A leucine near the target's C terminus lay at the center of the binding site, among hydrophobic side chains of a 120-residue nanobody. The target was a gammaproteobacterial sequence, possibly a single domain, assigned to the beta subunit of pyruvate:ferredoxin oxidoreductase and related 2-oxoacid:ferredoxin oxidoreductases. All structures and binding outcomes described here were computed, not measured.

Target sequence: MILNVHAGEQTYSIDVPEHLLDEAEEFFSRMDEDMSRGYQMSRTWVDNPDVYMRCQIVADKLLTALESHNESLGVMMSAYLLKRMPGIRTVHLNLEGDMTEHDFDLA

Starting nanobody: QVQLVESGGGMVQPGGSLRLSCAASGFFLSLFDNSWVRRAPGKGPEWVSTISRTDGSTSYADSVKGRFTISRDNAKNTLYLQMNSLKPEDTALYYCATRLRIDGEKNDHWGQGTQVTVSS

In silico complex, binder last:
């Protein structure tokens, strides 16, 4: 499966093995549980991020993975987005330090 | 493919009730705020009600408060509008609407609508 990533003028395509979406479900659920205890989203503490906000948190982790050239983390974060937001085609990353401005195109 | 399909409209007498449904496919309704919007003959779109993605909190236009109830069944991926105490001025084409980004453009997305006609 392909996730397109827009970061400023840069465009990336991340190829995610389709089997990973189901095989990593326990890891995704652990991430959801961790975020449900509260998360600092940029300047705002969010007590229990909803699914859309959790996708923004994970998109921010994807941005970090791309900046640090961590391919395996990038694939795993992309798999989360493909699993939790069916129909997603593109993630638009905010590069100005505000994860609440990350957004998503649907197919 | 993203799709919204409204249903449940019809003709009803004043004081009657109807329940509208909106089935979504290609995305989860629960990821977004969802709204009902109506268009009466010869008028532009009028916001009716919204249900929040965050906590399921609801809001209504003053003209429908106390008579209409928005709800969402996440397991069925379906939005509802329960309409009670219907009045002739409620006659309109009703759409469910969700603000989605498709091909880089963030717009309200809606289906073909379902007609509600309230007359004696």
């Amino acid at each position: 499966m392909i996730l397109n990533v827009h970061a400023g003028e840069q465009t990336y395509s991340i190829d995610v093995p389709e089997h990973l979406l189901d095989e990593a479900e326990e890891f995704f659920s652990r991430m959801d549980e961790d975020m449900s205890r509260g998360y600092q989203m940029s300047r705002t503490w969010v007590d229990n991020p909803d699914v859309y906000m959790r996708c923004q948190i994970v998109a921010d982790k994807l941005l970090t993975a791309l900046e640090s050239h961590n391919e395996s983390l990038g694939v795993m974060m992309s798999a989360y987005l493909l699993k939790r937001m069916p129909g997603i085609r593109t993630v638009h990353l905010n590069l100005e330090g505000d994860m609440t401005e990350h957004d998503f195109d649907l197919a | 493919q993203v799709q919204l399909v409204e249903s449940g409209g019809g003709m009803v007498q004043p004081g009657g009730s109807l329940r509208l449904s909106c089935a979504a496919s290609g995305f989860f309704l629960s990821l977004f705020d969802n709204s009902w919007v109506r268009r009466a003959p010869g008028k532009g779109p009028e916001w009716v009600s919204t249900i929040s993605r965050t906590d399921g909190s609801t809001s209504y236009a003053d003209s429908v408060k106390g008579r209409f109830t928005i709800s969402r069944d996440n397991a069925k991926n379906t939005l509802y509008l329960q309409m009670n105490s219907l009045k002739p001025e409620d006659t309109a084409l009703y759409y469910c609407a969700t603000r989605l980004r498709i091909d880089g453009e963030k717009n309200d997305h809606w289906g073909q609508g379902t007609q509600v006609t309230v007359s004696s």

Residues were numbered sequentially along each chain, not by an antibody scheme. The central leucine, target Leu106, initially contacted binder Val2, Phe27, Phe32 and Leu100. Each candidate was made by substitutions in the parent, the best binder at that point.

The first candidate, G26I+R101F, was far inferior by the score. In the parent, Gly26 in CDR1 grazed target Pro86 and Gly87. Arg101 in CDR3 lay against target His92, Phe104 and Asp105, formed salt bridges with target Asp103 and Asp105, and shared a backbone hydrogen bond with target Leu106. Phenylalanine cannot form salt bridges, a plausible cause, but no reliable pose was obtained.

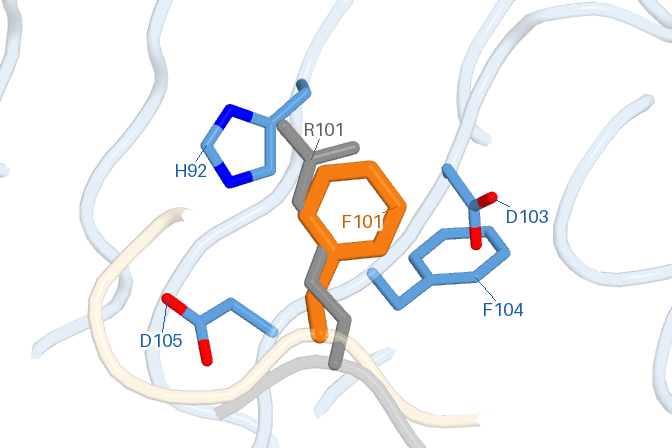
R101F is shown with the old side chain in gray, the new one in orange, and target His92, Asp103, Phe104 and Asp105 in blue. The close-ups each come from a single predicted structure, whose polar contacts are dashed; only those that persist from model to model count as bonds in the text.

With F27L+D103G, predicted affinity decreased sharply. Phe27 in CDR1 had rested on target Leu106, while binder Asp103 in CDR3 only brushed target Arg89, Asp105 and Leu106. The candidate could not be placed with confidence; reduced cover of the leucine or a more flexible CDR3 may have been responsible.

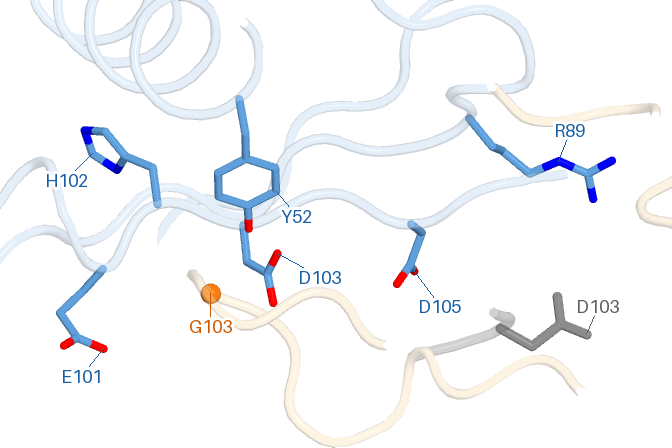
D103G is overlaid on the parent's pose beside target Tyr52, Arg89, Glu101, His102, Asp103 and Asp105.

R101Y+D103E was predicted to destabilize the complex severely, leaving its geometry uncertain. Glutamate preserved the charge at a marginal contact, whereas tyrosine removed the positive charge facing the two target aspartates. The loss of Arg101 was the likelier cause, though it was not isolated.

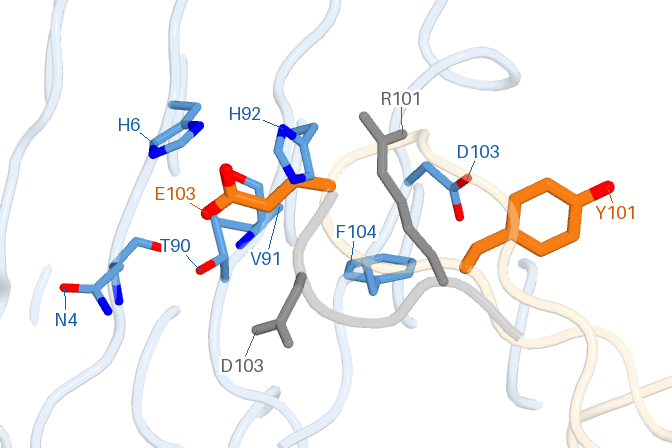
R101Y+D103E is overlaid on the parent's pose near target Asn4, His6, Thr90, Val91, His92, Asp103 and Phe104.

The modelled interface deteriorated greatly with L100F+K106H. In the parent's CDR3, Leu100 met target Leu106 and Lys106 formed a salt bridge with target Asp103. A phenyl ring might have crowded the leucine, and mostly neutral histidine would replace lysine's charge poorly, but there was no dependable pose to check.

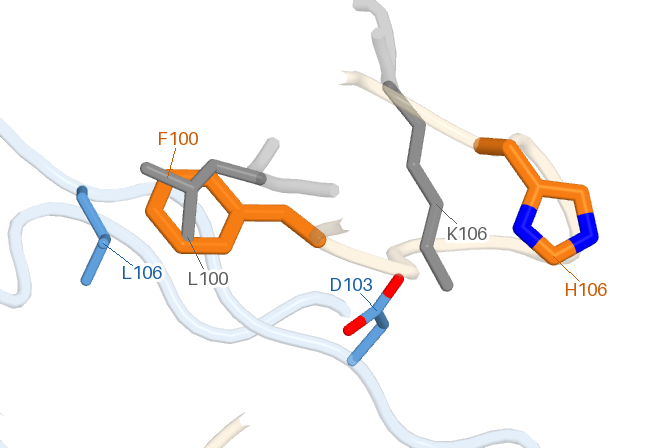
L100F+K106H is superimposed on the parent's pose with target Asp103 and Leu106.

F32M+L100V proved far inferior by the score and gave no trustworthy pose. Phe32 in CDR1 had spanned target Tyr52 and Leu106, and binder Leu100 also touched that leucine. Exchanging a flat ring for a flexible chain while shortening Leu100 may have loosened this hydrophobic cluster.

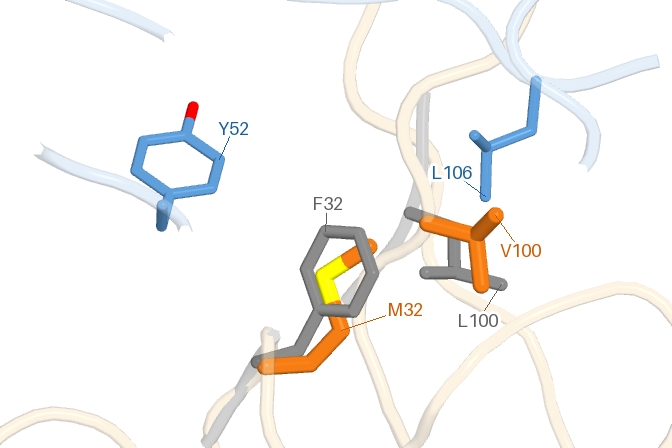
F32M+L100V is superimposed on the parent's pose with target Tyr52 and Leu106.

For L31W+R101H, predicted affinity decreased steeply, and the starting design remained the parent. Leu31 in CDR1 had contacted target Val51 and Met85; where the larger tryptophan sat could not be established. Histidine is shorter than arginine and usually uncharged, so it probably served the target aspartates poorly, although the two effects were not separated.

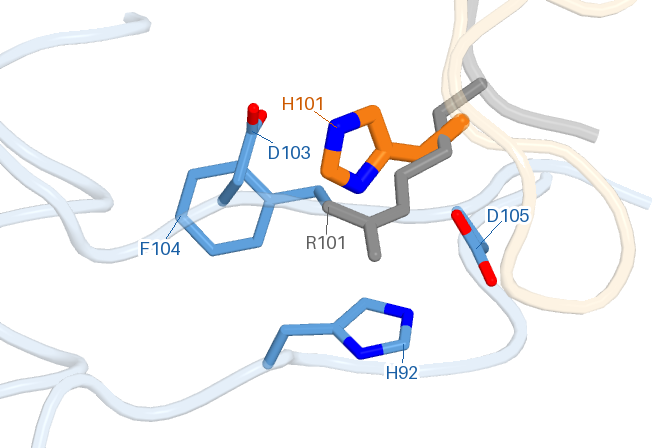
R101H is shown with target His92, Asp103, Phe104 and Asp105.

G26E+F28S was superior by the score and became the parent. In CDR1, Glu26 only grazed target Pro86 and Gly87, as glycine had, and Ser28 kept just a trace of the contact that Phe28 had made with Pro86. Polar side chains may have suited this edge of the site, but these contacts did not explain the gain.

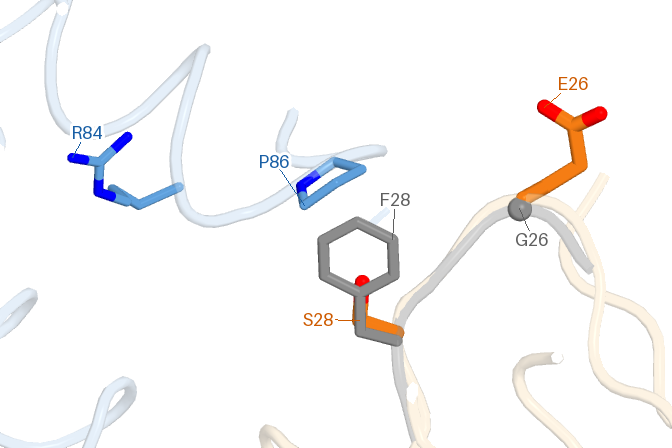
G26E+F28S is shown beside target Arg84 and Pro86.

L31W+D103H was predicted to stabilize the complex, and both substitutions were carried forward. Leu31 had touched target Val51, Tyr52 and Met85 in the parent; Trp31 instead lay on Met85 and Pro86, nonpolar surfaces suited to a broad indole ring. Binder Asp103 had by now formed a salt bridge with target Arg89, which His103 exchanged for a backbone hydrogen bond to target Asp105 and packing against Ala107. Elsewhere, binder Phe32 left target Leu106, and Arg101 lost its contact with target Phe104 and its salt bridge to Asp105. Neither substitution could be credited alone, but the tolerance of Trp31 here suggested that R101H had caused the earlier decline of L31W+R101H.

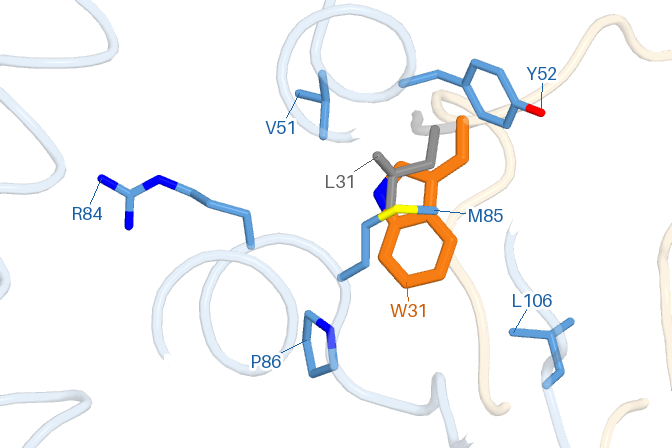
L31W is shown among target Val51, Tyr52, Arg84, Met85, Pro86 and Leu106.

With W31Y+H103Y, the modelled interface deteriorated severely, and no binding mode was resolved. Tyrosine at position 31 offered less ring surface to target Met85 and Pro86. At position 103 it was bulkier than histidine and may have disturbed the contacts with target Asp105 and Ala107. Aromatic character at both positions was apparently insufficient.

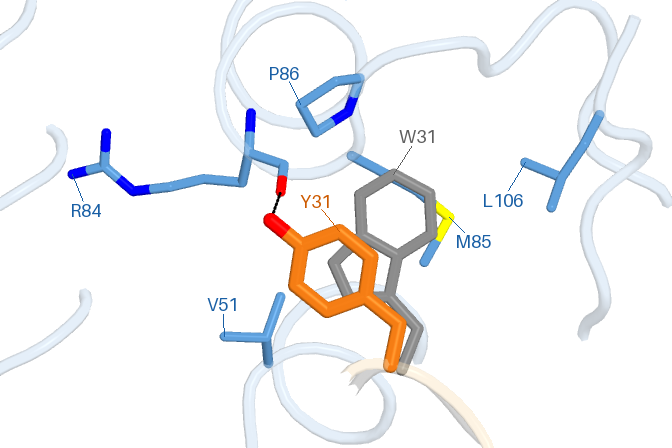
W31Y is shown with target Val51, Arg84, Met85, Pro86 and Leu106.

R101N+G104L greatly decreased predicted affinity and left the pose uncertain. Asparagine lacked the reach and charge with which Arg101 had engaged target His92, Asp103 and Asp105. Gly104 in CDR3 had made a backbone hydrogen bond to target Asp105, possibly in a conformation less accessible to leucine.

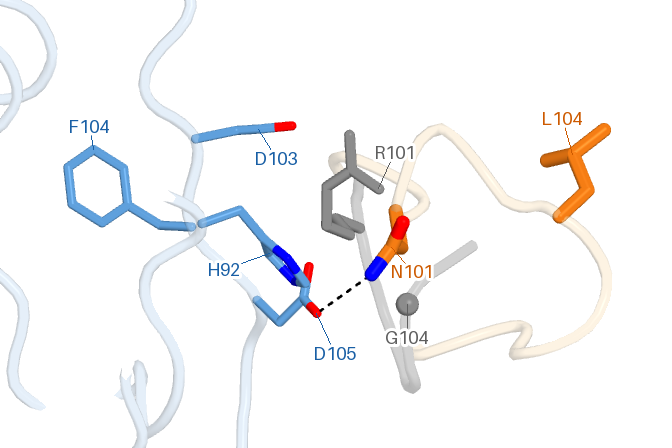
R101N+G104L is shown with target His92, Asp103, Phe104 and Asp105.

The candidate carrying W31F+R53W was far inferior by the score. Arg53 in CDR2 had lain against target Asp50 and Tyr52, forming a salt bridge with the aspartate. Tryptophan removed that charge, while Phe31 presented a smaller ring than the one that had covered target Met85 and Pro86. Either could have mattered, and the new contacts could not be assigned reliably.

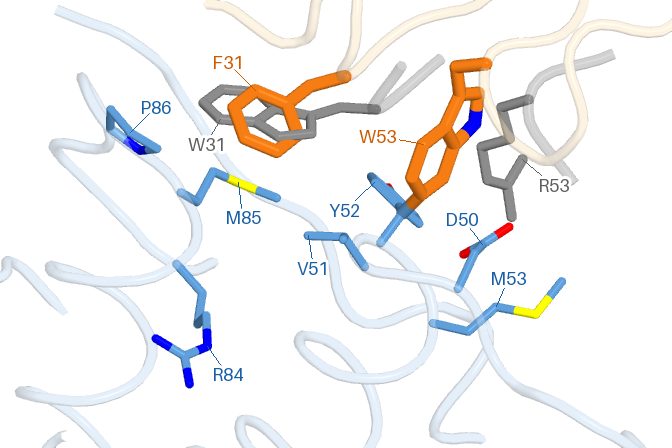
W31F+R53W is shown with target Asp50, Val51, Tyr52, Met53, Arg84, Met85 and Pro86.

Strong destabilization of the complex was predicted for F27I+I102N, with no credible placement of the binder. A beta-branched isoleucine may not have reached target Leu106 as Phe27 had. Ile102 in CDR3 had only skimmed target Asp105, Leu106 and Ala107, although a polar asparagine could have altered the loop itself.

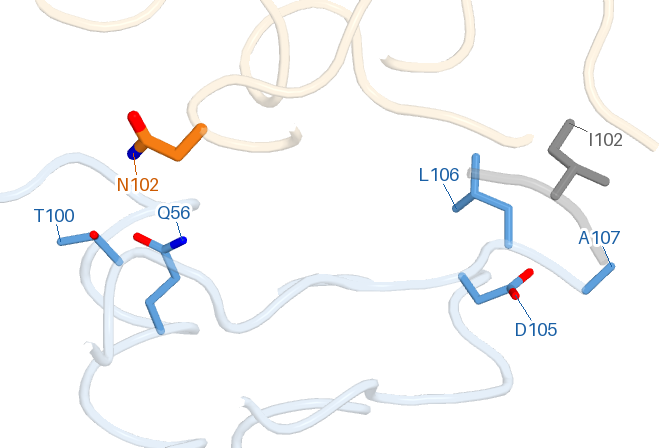
I102N is overlaid on the parent's pose near target Gln56, Thr100, Asp105, Leu106 and Ala107.

After E26M+R101L, the modelled interface deteriorated sharply and the orientation became uncertain. Glu26 had made only marginal contact with target Gly87. Leucine at position 101 could mimic arginine's hydrocarbon stem but not its salt bridge to target Asp103, which made it the more probable cause.

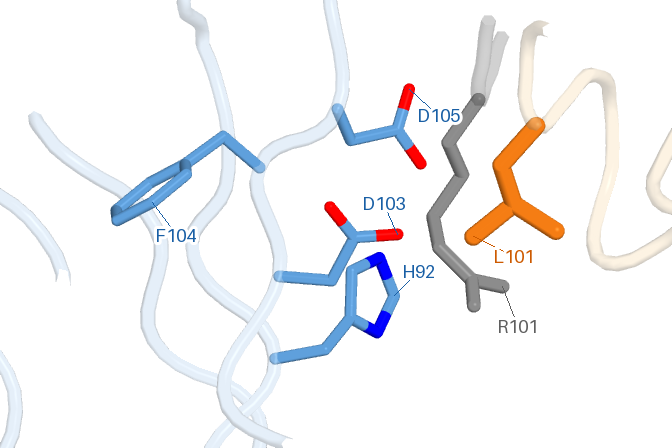
R101L is overlaid on the parent's pose with target His92, Asp103, Phe104 and Asp105.

Predicted affinity decreased heavily for L100D+R101K, which yielded no reliable complex. Aspartate put a charge where Leu100 had met the hydrophobic target Leu106. Lysine kept the positive charge facing target Asp103 but lacked arginine's flat guanidinium group. Whether lysine alone would have been tolerated remained unknown.

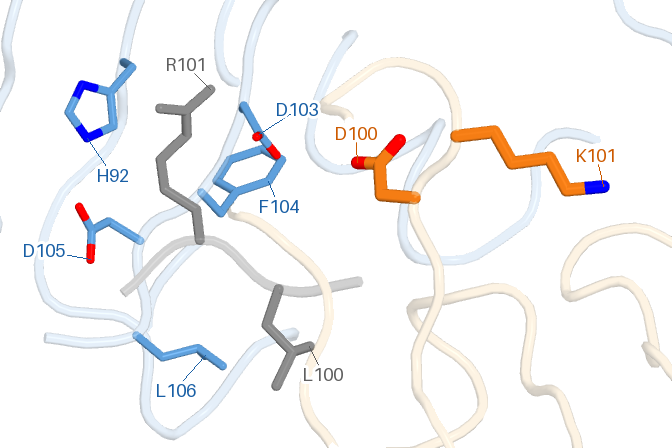
L100D+R101K is superimposed on the parent's pose with target His92, Asp103, Phe104, Asp105 and Leu106.

E26G+T54S improved the modelled interface and became the parent. The restored Gly26 lightly touched target Pro86, Gly87 and Leu106, where glutamate had grazed only Gly87. In CDR2, Ser54 gave up the hydrogen bond from Thr54 to target Asp50 and retained only slight contact. These changes did not account for the gain, but suggested that neither Glu26 nor that bond was essential.

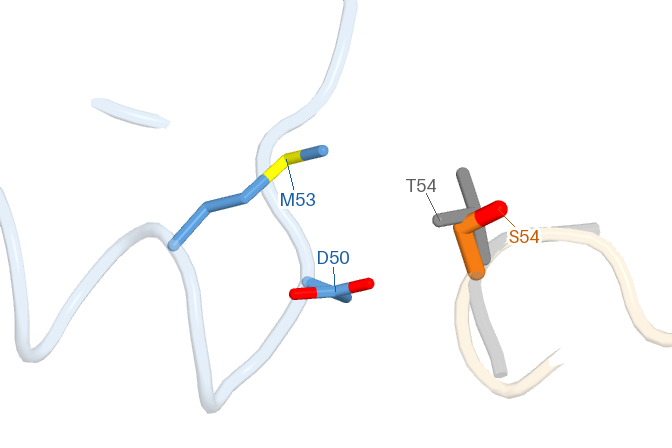
T54S is shown beside target Asp50 and Met53.

W31F+R53K was far inferior by the score and was not retained. Lys53 kept arginine's contacts with target Asp50 and Tyr52, including the salt bridge. Phe31 lost tryptophan's contact with target Pro86 and lay against Val51, Tyr52, Cys55, Arg84 and Met85. Binder Phe32 regained target Leu106, Ser54 hydrogen-bonded to target Asp50, and Arg101 recovered target Phe104, while framework Val2 left target Leu106. The losses at Pro86 and Leu106 may have mattered, but the contacts offered no clear reason for so large a decline.

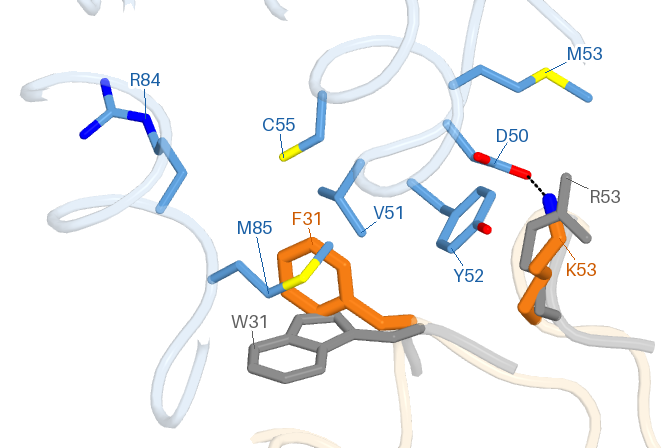
W31F+R53K is shown with target Asp50, Val51, Tyr52, Met53, Cys55, Arg84 and Met85.

The best design overall carried F28S+L31W+T54S+D103H. It was far superior to the starting nanobody by the score, and its interface was predicted with confidence.

Final nanobody: QVQLVESGGGMVQPGGSLRLSCAASGFSLSWFDNSWVRRAPGKGPEWVSTISRSDGSTSYADSVKGRFTISRDNAKNTLYLQMNSLKPEDTALYYCATRLRIHGEKNDHWGQGTQVTVSS

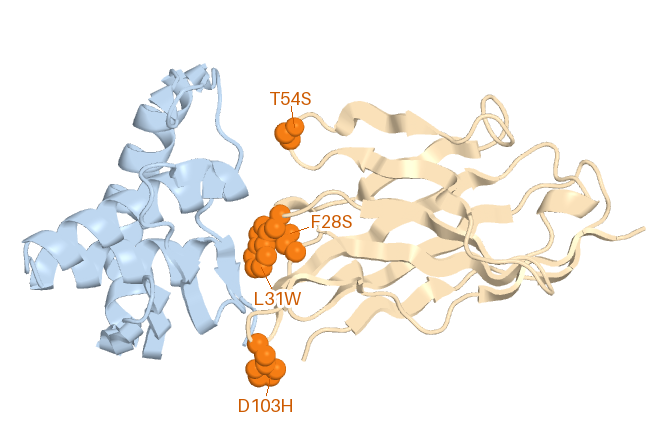
The whole final complex is shown with the target in pale blue, the binder in pale orange, and side chains that differ from the start as orange spheres.

Taken together, the predictions favored a hydrophobic cluster of binder Val2, Phe27 and Leu100 around target Leu106, with Phe32 on target Tyr52 and a large ring, Trp31, across target Met85 and Pro86. They favored long cationic side chains opposite the acidic residues: Arg53 at target Asp50, and Arg101 and Lys106 at target Asp103. Binder Arg101, His103 and Gly104 also held the target's C-terminal segment through backbone hydrogen bonds, while small residues sufficed at positions 26, 28 and 54.

Because substitutions came in pairs, the requirements of single positions remained inferences. Every candidate that replaced Arg101, Leu100, Phe27 or Arg53, or reduced Trp31 to a smaller ring, was far inferior, as were the single candidates that altered Phe32, Gly104 or Lys106. The predictions therefore favored preserving these side chains, keeping charge out of the cluster around target Leu106, and not treating additional contacts as evidence of a better design.